Interviewer: An arginine stands out at this site, on a helix rich in positive charge beside a strand. The target is the LPS-assembly lipoprotein of a Bathymodiolus septemdierum endosymbiont, and the binder is an antibody Fv.

Target: MSITGNSNGAFATEFKKHLSAKAERTLTVKIGDEVQKQQAIAYTKGVASSYTLILSVPVEISRGKKILLSKKLTASTTVSDITTSQADRLRIGDSYVQLRKALVVKLLRRLNALK

Starting Fv: VH: QVQLQESGPGLVKPSETLSLTCTVSGGSISNRAVLWGWIRQPPGKGLEWIGSIYSSGRTNYNPSLKSRVTISVDTSKNQFSLKMNSMTAADTAVYYCARLETDTGIYIPNSLELAIDYWGQGTLVTVSS VL: QSALTQPPSVSGAPGQRVAISCTGSSANTFGQVFVHWYQQLPRTAPKLLIYGDDERPSGVPDRFSGSQSGTSASLVITGLQPEDEADYFCQSIDPSLRALVFGTGTKVTVL

Modelled complex:
Amino acid sequence: MSITGNSNGAFATEFKKHLSAKAERTLTVKIGDEVQKQQAIAYTKGVASSYTLILSVPVEISRGKKILLSKKLTASTTVSDITTSQADRLRIGDSYVQLRKALVVKLLRRLNALK
Amino acid sequence: QVQLQESGPGLVKPSETLSLTCTVSGGSISNRAVLWGWIRQPPGKGLEWIGSIYSSGRTNYNPSLKSRVTISVDTSKNQFSLKMNSMTAADTAVYYCARLETDTGIYIPNSLELAIDYWGQGTLVTVSS
Amino acid sequence: QSALTQPPSVSGAPGQRVAISCTGSSANTFGQVFVHWYQQLPRTAPKLLIYGDDERPSGVPDRFSGSQSGTSASLVITGLQPEDEADYFCQSIDPSLRALVFGTGTKVTVL
Repeated sequence: MSITGNSNGAFATEFKKHLSAKAERTLTVKIGDEVQKQQAIAYTKGVASSYTLILSVPVEISRGKKILLSKKLTASTTVSDITTSQADRLRIGDSYVQLRKALVVKLLRRLNALK
Repeated sequence: QVQLQESGPGLVKPSETLSLTCTVSGGSISNRAVLWGWIRQPPGKGLEWIGSIYSSGRTNYNPSLKSRVTISVDTSKNQFSLKMNSMTAADTAVYYCARLETDTGIYIPNSLELAIDYWGQGTLVTVSS
Repeated sequence: QSALTQPPSVSGAPGQRVAISCTGSSANTFGQVFVHWYQQLPRTAPKLLIYGDDERPSGVPDRFSGSQSGTSASLVITGLQPEDEADYFCQSIDPSLRALVFGTGTKVTVL
């Protein structure tokens, strides 16, 4: 299996943890850049305090020049009672770690369906 | 595979409390990546989510029902339960227990991707004097 | 909590294509949450048919597909078969209430 595009970013690094030496070698996975979105869904005293957190990664799976899948993989969750504290910034970061792991599982599932 | 089975009375008198139990087999209720839920369906009508519980005991309830609903888990019996107070004729429905998961197995608190991947067979509860 | 809007019924002849819409209220945005679909055959419990907008669980025929865009989602059945006659429900999550929300349901009739 060949990995192209953003092959050394956070998503590709997590994805590579799941590859074996016997992985399918005829497929190419092109990994786009992560997009992290935070959309306010509640306010406390006029300041956003709850958010939807969205992680998206464009991926393209091909065999030779034939594109088998082109899709933006997406995962989302919510966080509440967010302030400007450093602890809350870490909570948001931890959420994106888990969302990234979920997207890797979705990618692996799509790859398995193409075998 | 995981199987879910509802048990409890099929007839409840008005103003009394419904008590249902769901027995989980083929999997552990202590799985941190899933939630356990109750859904109901009045005859010939749509589906309504009642509430959900994590194996830790943390609950989330439908706001319209929250004042009269309690969901609990008994990990030693691999069971979870529903109590609903002050039953009326409007509460006559088929009651389903369910497993909710993100389908990836990744634990994400308050995930917006929760789906019901296993349903019980359902039990009809009639509220009648 | 607001229900998702679905047409009450759709119909088609065997082999035809039918589509079922699922529309969120102003409080629900499909771009923030995923829409799942359930099939309920007569006198049975619902079963998961489509999750994550377009993924099928094992055993679901590829003639079932889903999509979503903006505040709307769609389930499409191609090559309609007599056994597809059932009720179909969409489901999402209201992010501000953290509540599961079902669609109003659609009866599919095979003519």

How should we read the designs?

Designer: Structures and changes in binding are all computed, not measured. Each design is built on and compared with the reference, the best so far. Numbering is sequential along each chain, and residues without VH or VL are the target's. That arginine is R109.

Interviewer: What about VL Q32→S with VL R98→S?

Designer: VL Q32 contacts Q39, T52 and S76, while VL R98 grazes T78 and S80. Predicted binding is essentially unchanged, so the reference stays. VL S32 meets I54 and keeps the backbone hydrogen bond to S76, which may offset the losses.

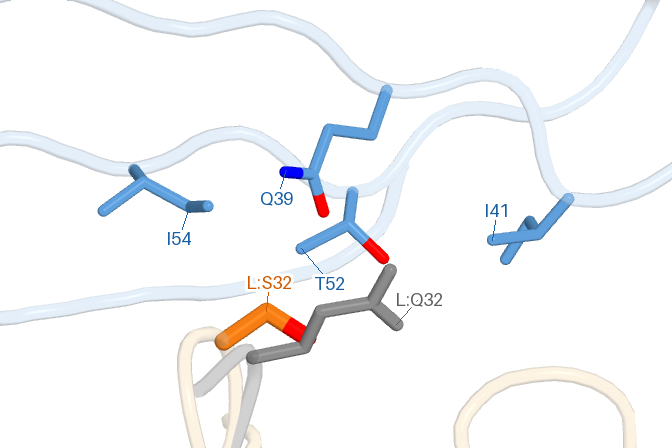
VL Q32→S near Q39, T52 and I54, with the old side chain gray, the new orange and target residues blue. In every panel, a dashed line is a polar contact in that particular model; the discussion ignores those that don't recur across predictions.

Interviewer: And VL Q32→S with VH D103→P?

Designer: VH D103 makes a salt bridge and a backbone hydrogen bond with R109. The pair is predicted to strengthen binding and becomes the reference. VH P103 keeps only the hydrogen bond, VL S32 again meets I54, and VL D53 gains K106 and R110. Proline may stiffen CDR-H3, though its effect isn't isolated.

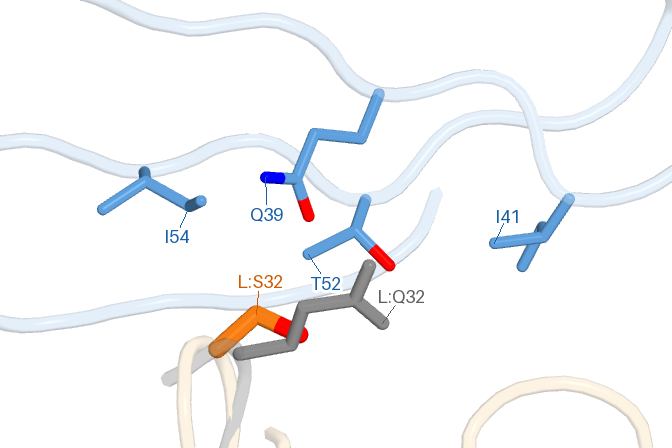
VL Q32→S beside Q39, I41, T52 and I54.

Interviewer: VH T104→K with VL D53→S?

Designer: VH T104 rests against A102, V105 and K106, and VL D53 pairs with K106 and hydrogen-bonds to R110. These mutations are predicted to weaken binding greatly, leaving no reliable pose. Adding positive charge and removing negative charge probably suits this basic helix poorly.

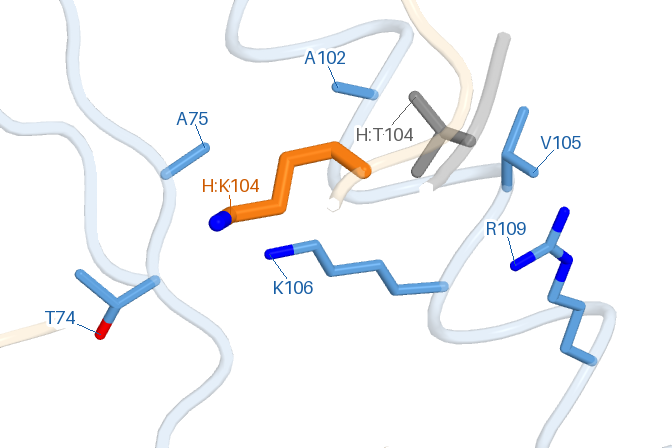
VH T104→K, overlaid on the reference pose, near A102, V105, K106 and R109.

Interviewer: How about VH T102→D with VL R98→S?

Designer: VH T102 has no stable contact, and VL R98 now hydrogen-bonds to S80. The design is predicted to strengthen binding, and both mutations join the reference. VH D102 makes no stable contact either, VL S98 only brushes T78, and salt bridges to K106 and R109 disappear. Contacts don't explain the gain, but a more negative binder may complement the helix.

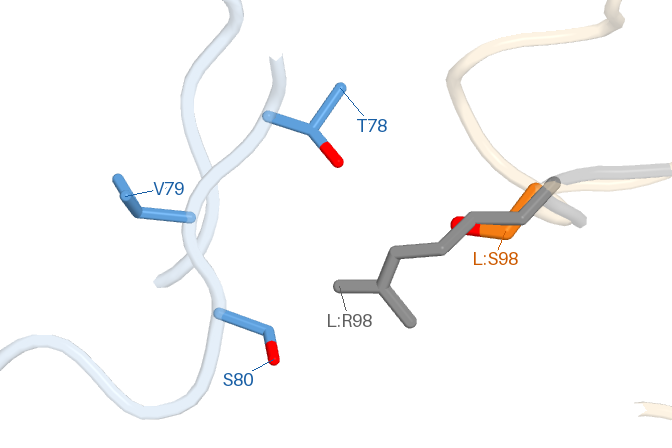
VL R98→S beside T78, V79 and S80.

Interviewer: VH V34→Y with VL S32→F?

Designer: VH V34, in CDR-H1, has no lasting contact, while VL S32 touches I54 and S76. The pair is predicted to weaken binding sharply, and no dependable pose emerges. Either ring might crowd the interface or distort a loop.

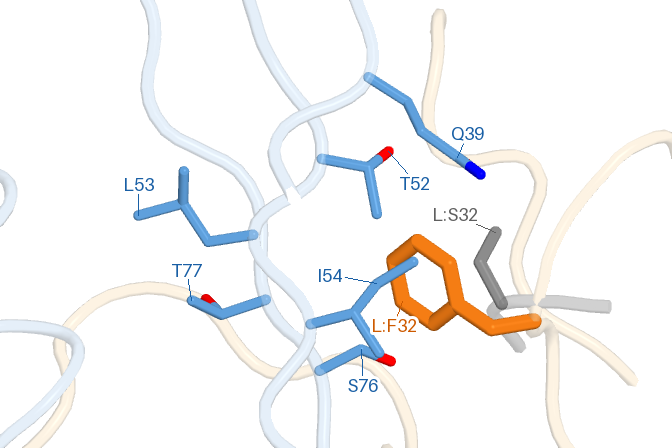
VL S32→F, overlaid on the reference pose, near Q39, T52, I54 and S76.

Interviewer: What happens with VH I106→Y and VL F34→S?

Designer: VH I106 lies across Q98, K101, A102 and V105, and VL F34 covers T74 and A75. Together they are predicted to weaken binding greatly. VH Y106 holds only K101 and VL S34 merely skims K106, so nonpolar packing probably suffers on both helix and strand.

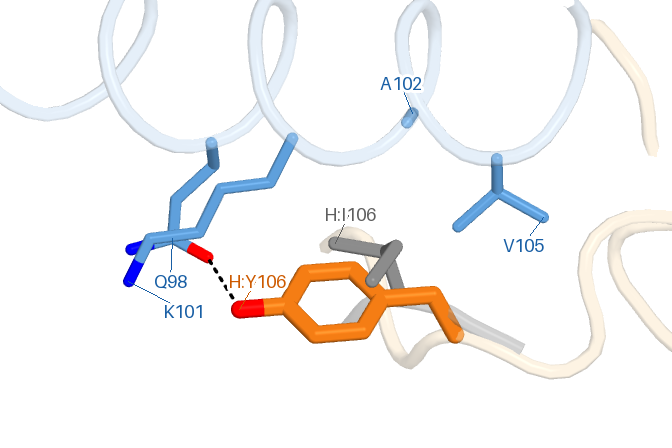
VH I106→Y beside Q98, K101, A102 and V105.

Interviewer: VH T104→S with VH I108→W?

Designer: VH T104 sits on the helix, and VH I108 bridges strand and helix through T77, Q98 and L99. This is predicted to weaken binding severely. VH S104 hardly reaches A102 and K106, VH W108 finds no stable contact, and VH I106 loses K101 and V105. Serine may be too small, tryptophan too large, or both.

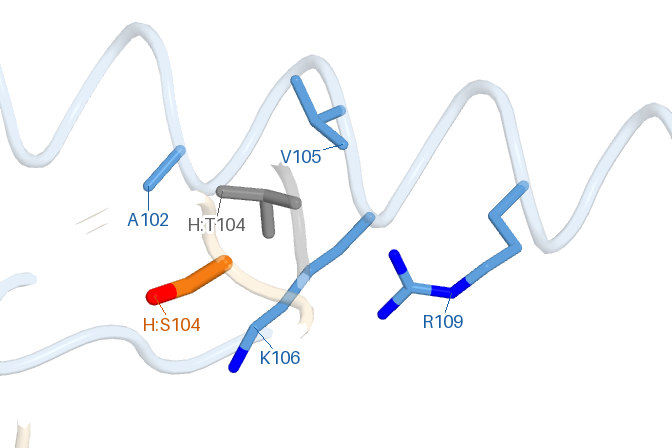
VH T104→S beside A102, V105, K106 and R109.

Interviewer: And VH P109→Q with VH L112→S?

Designer: VH P109 makes a backbone hydrogen bond to T77, while VH L112 pairs backbones with S76 and lies along S76, T77 and T78. The mutations are predicted to weaken binding drastically, with no trustworthy pose. Strand pairing may need proline's rigidity or leucine's nonpolar cover.

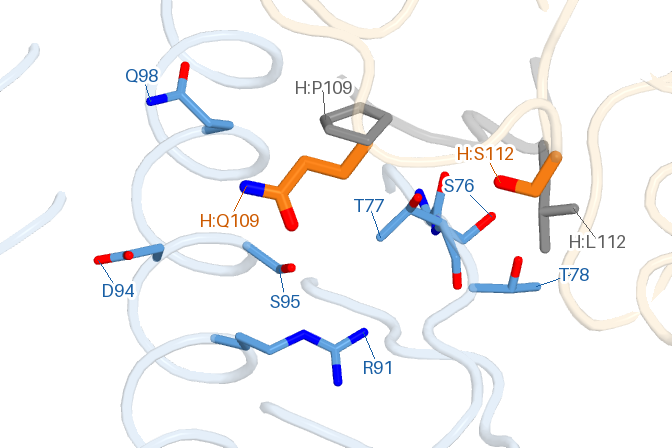
VH L112→S and VH P109→Q, overlaid on the reference pose, near S76, T77, T78 and Q98.

Interviewer: VL D54→F with VL S98→M?

Designer: VL D54 just brushes R110, and VL S98 brushes T78. The combination is predicted to weaken binding greatly. VL F54 reaches L114, VL M98 has no stable partner, and the pose shifts, costing contacts with A102, K101 and T77. The ring may draw the Fv out of position.

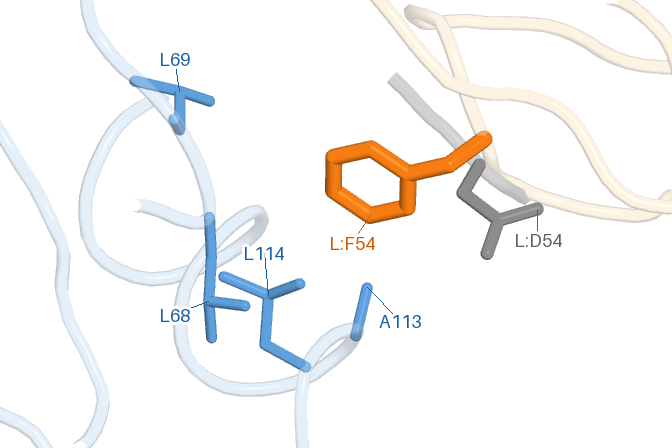
VL D54→F near L68, L69, A113 and L114, with the old binder overlaid on the new pose.

Interviewer: How does VH I108→L fare with VL S98→D?

Designer: The old residues touch T77, Q98 and L99, and faintly T78, respectively. The design is predicted to weaken binding substantially. VH L108 keeps Q98 and L99 but loses T77, and VL D98 makes no lasting contact. Such small contact changes hardly explain so large a drop.

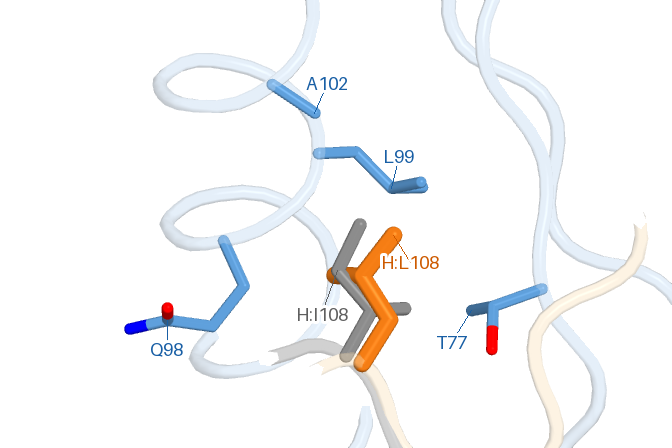
VH I108→L beside T77, Q98, L99 and A102.

Interviewer: And VH I108→L with VL D53→R?

Designer: VH I108 has those same partners, and VL D53 now forms a salt bridge with K71. Predicted binding holds about level, so the reference stays. VH L108 keeps T77, Q98 and L99. VL R53 has no stable contact, but VL D54 picks up K71 and R110, perhaps compensating. Leucine can evidently fit, which casts suspicion on VL S98→D, or its pairing with leucine, in the previous design.

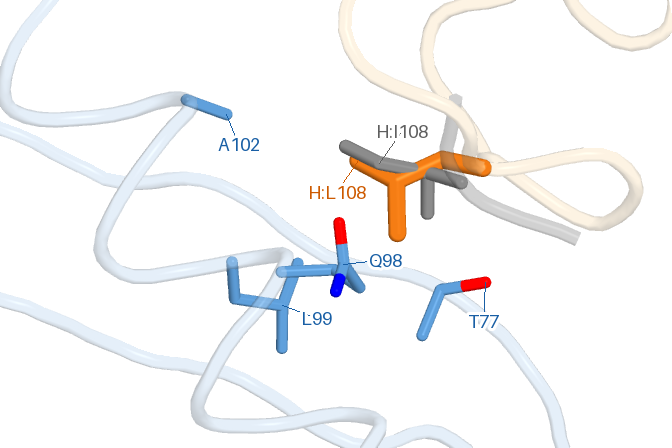
VH I108→L near T77, Q98, L99 and A102.

Interviewer: VH T104→I with VL V33→T?

Designer: VH T104 contacts A102, V105 and K106, while VL V33 grazes S76. The pair is predicted to weaken binding greatly. VH I104 trades V105 for R109, VL T33 has no stable contact, and VH I106 and VH I108 lose packing. Salt bridges are gained, but seemingly cannot make up for a displaced CDR-H3.

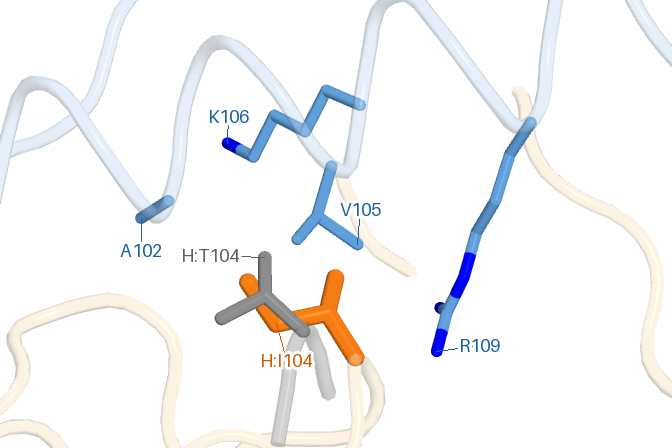
VH T104→I beside A102, V105, K106 and R109.

Interviewer: What of VH I106→L with VH N110→S?

Designer: VH I106 spans its helix patch, and VH N110 hydrogen-bonds to T77 and T78, also resting against T78. These are predicted to weaken binding heavily. VH L106 retains only K101 and V105, VH S110 only T77, and VH I108 loses L99. Branching and amide geometry may both matter.

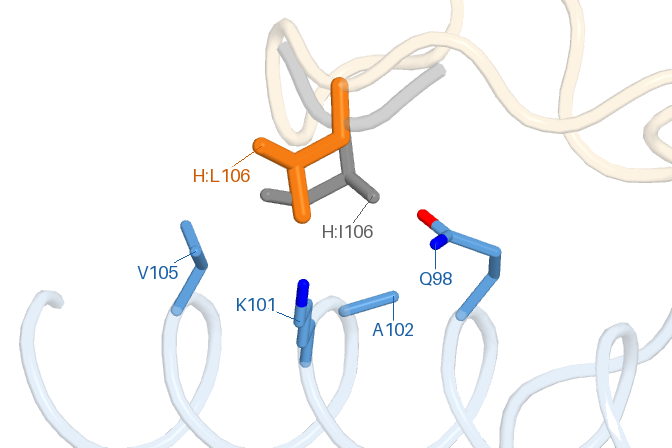
VH I106→L beside Q98, K101, A102 and V105.

Interviewer: VL S32→L with VL Y51→V?

Designer: VL S32 touches I54 and S76, and framework VL Y51 skims R109. This is predicted to weaken binding greatly, without a credible pose. Leucine may fit poorly against the strands, although the similarly sized glutamine is accommodated there, or valine may undermine CDR-L2.

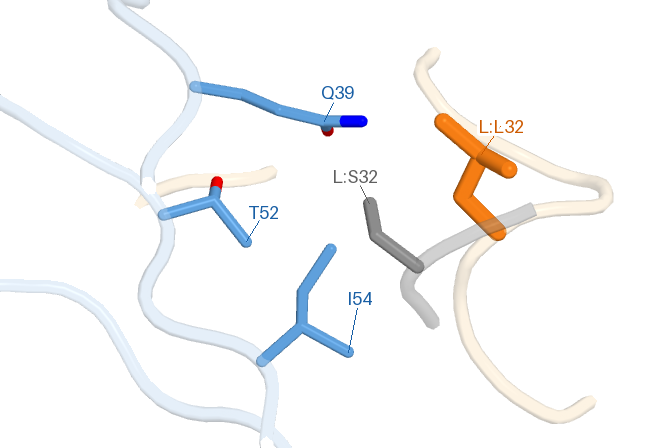
VL S32→L, overlaid on the reference pose, near Q39, T52 and I54.

Interviewer: VH N110→T with VH L112→F?

Designer: Both old residues pair backbones with the strand, at T78 and S76 respectively. The design is predicted to weaken binding sharply, and its pose is unresolved. A branched threonine or bulky ring could disrupt that pairing.

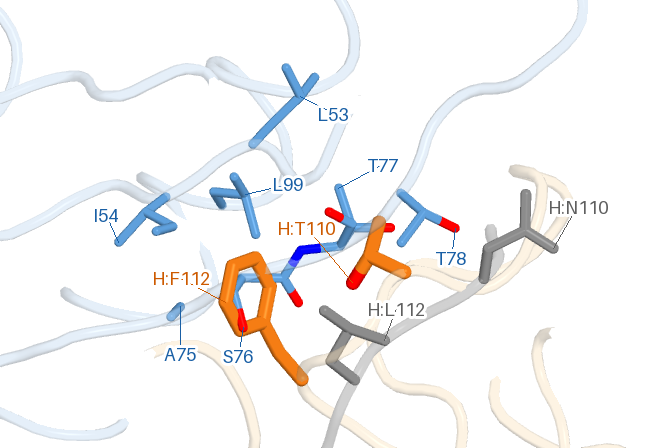
VH N110→T and VH L112→F, overlaid on the reference pose, near A75, S76, T77 and T78.

Interviewer: Which design is best overall?

Designer: The one carrying VH T102→D, VH D103→P, VL Q32→S and VL R98→S. It is predicted to bind far more strongly than the start, with a confidently modelled interface.

Its sequence: VH: QVQLQESGPGLVKPSETLSLTCTVSGGSISNRAVLWGWIRQPPGKGLEWIGSIYSSGRTNYNPSLKSRVTISVDTSKNQFSLKMNSMTAADTAVYYCARLEDPTGIYIPNSLELAIDYWGQGTLVTVSS VL: QSALTQPPSVSGAPGQRVAISCTGSSANTFGSVFVHWYQQLPRTAPKLLIYGDDERPSGVPDRFSGSQSGTSASLVITGLQPEDEADYFCQSIDPSLSALVFGTGTKVTVL

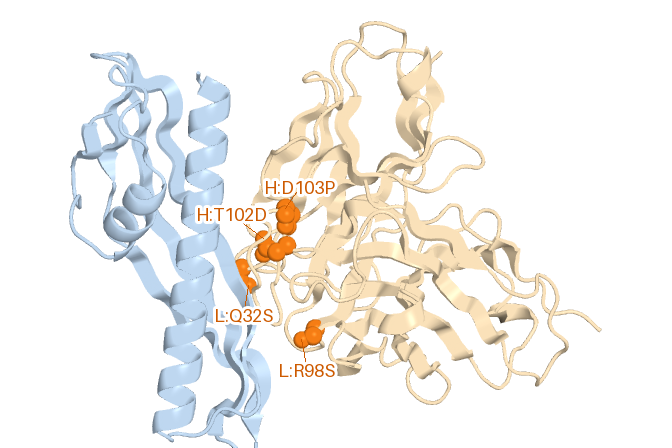
The whole complex, with the target pale blue, the binder pale orange and the changed side chains as orange spheres.

Interviewer: So what does this target want?

Designer: The predictions favor a CDR-H3 that grips strand and helix together. VH P109, VH N110 and VH L112 hydrogen-bond along S76 to T78. The helix takes compact side chains: threonine at VH 104, isoleucine at VH 106, and isoleucine or sometimes leucine at VH 108. VL F34 covers T74 and A75, while VH E113 and VL D53 pair with K106 and K71.

They also favor proline at VH 103, aspartate at VH 102 and serines at VL 32 and VL 98, though mutations come in pairs, so individual credit is uncertain. They argue against new aromatic bulk, disturbing the strand pairing, and trading close packing for extra salt bridges.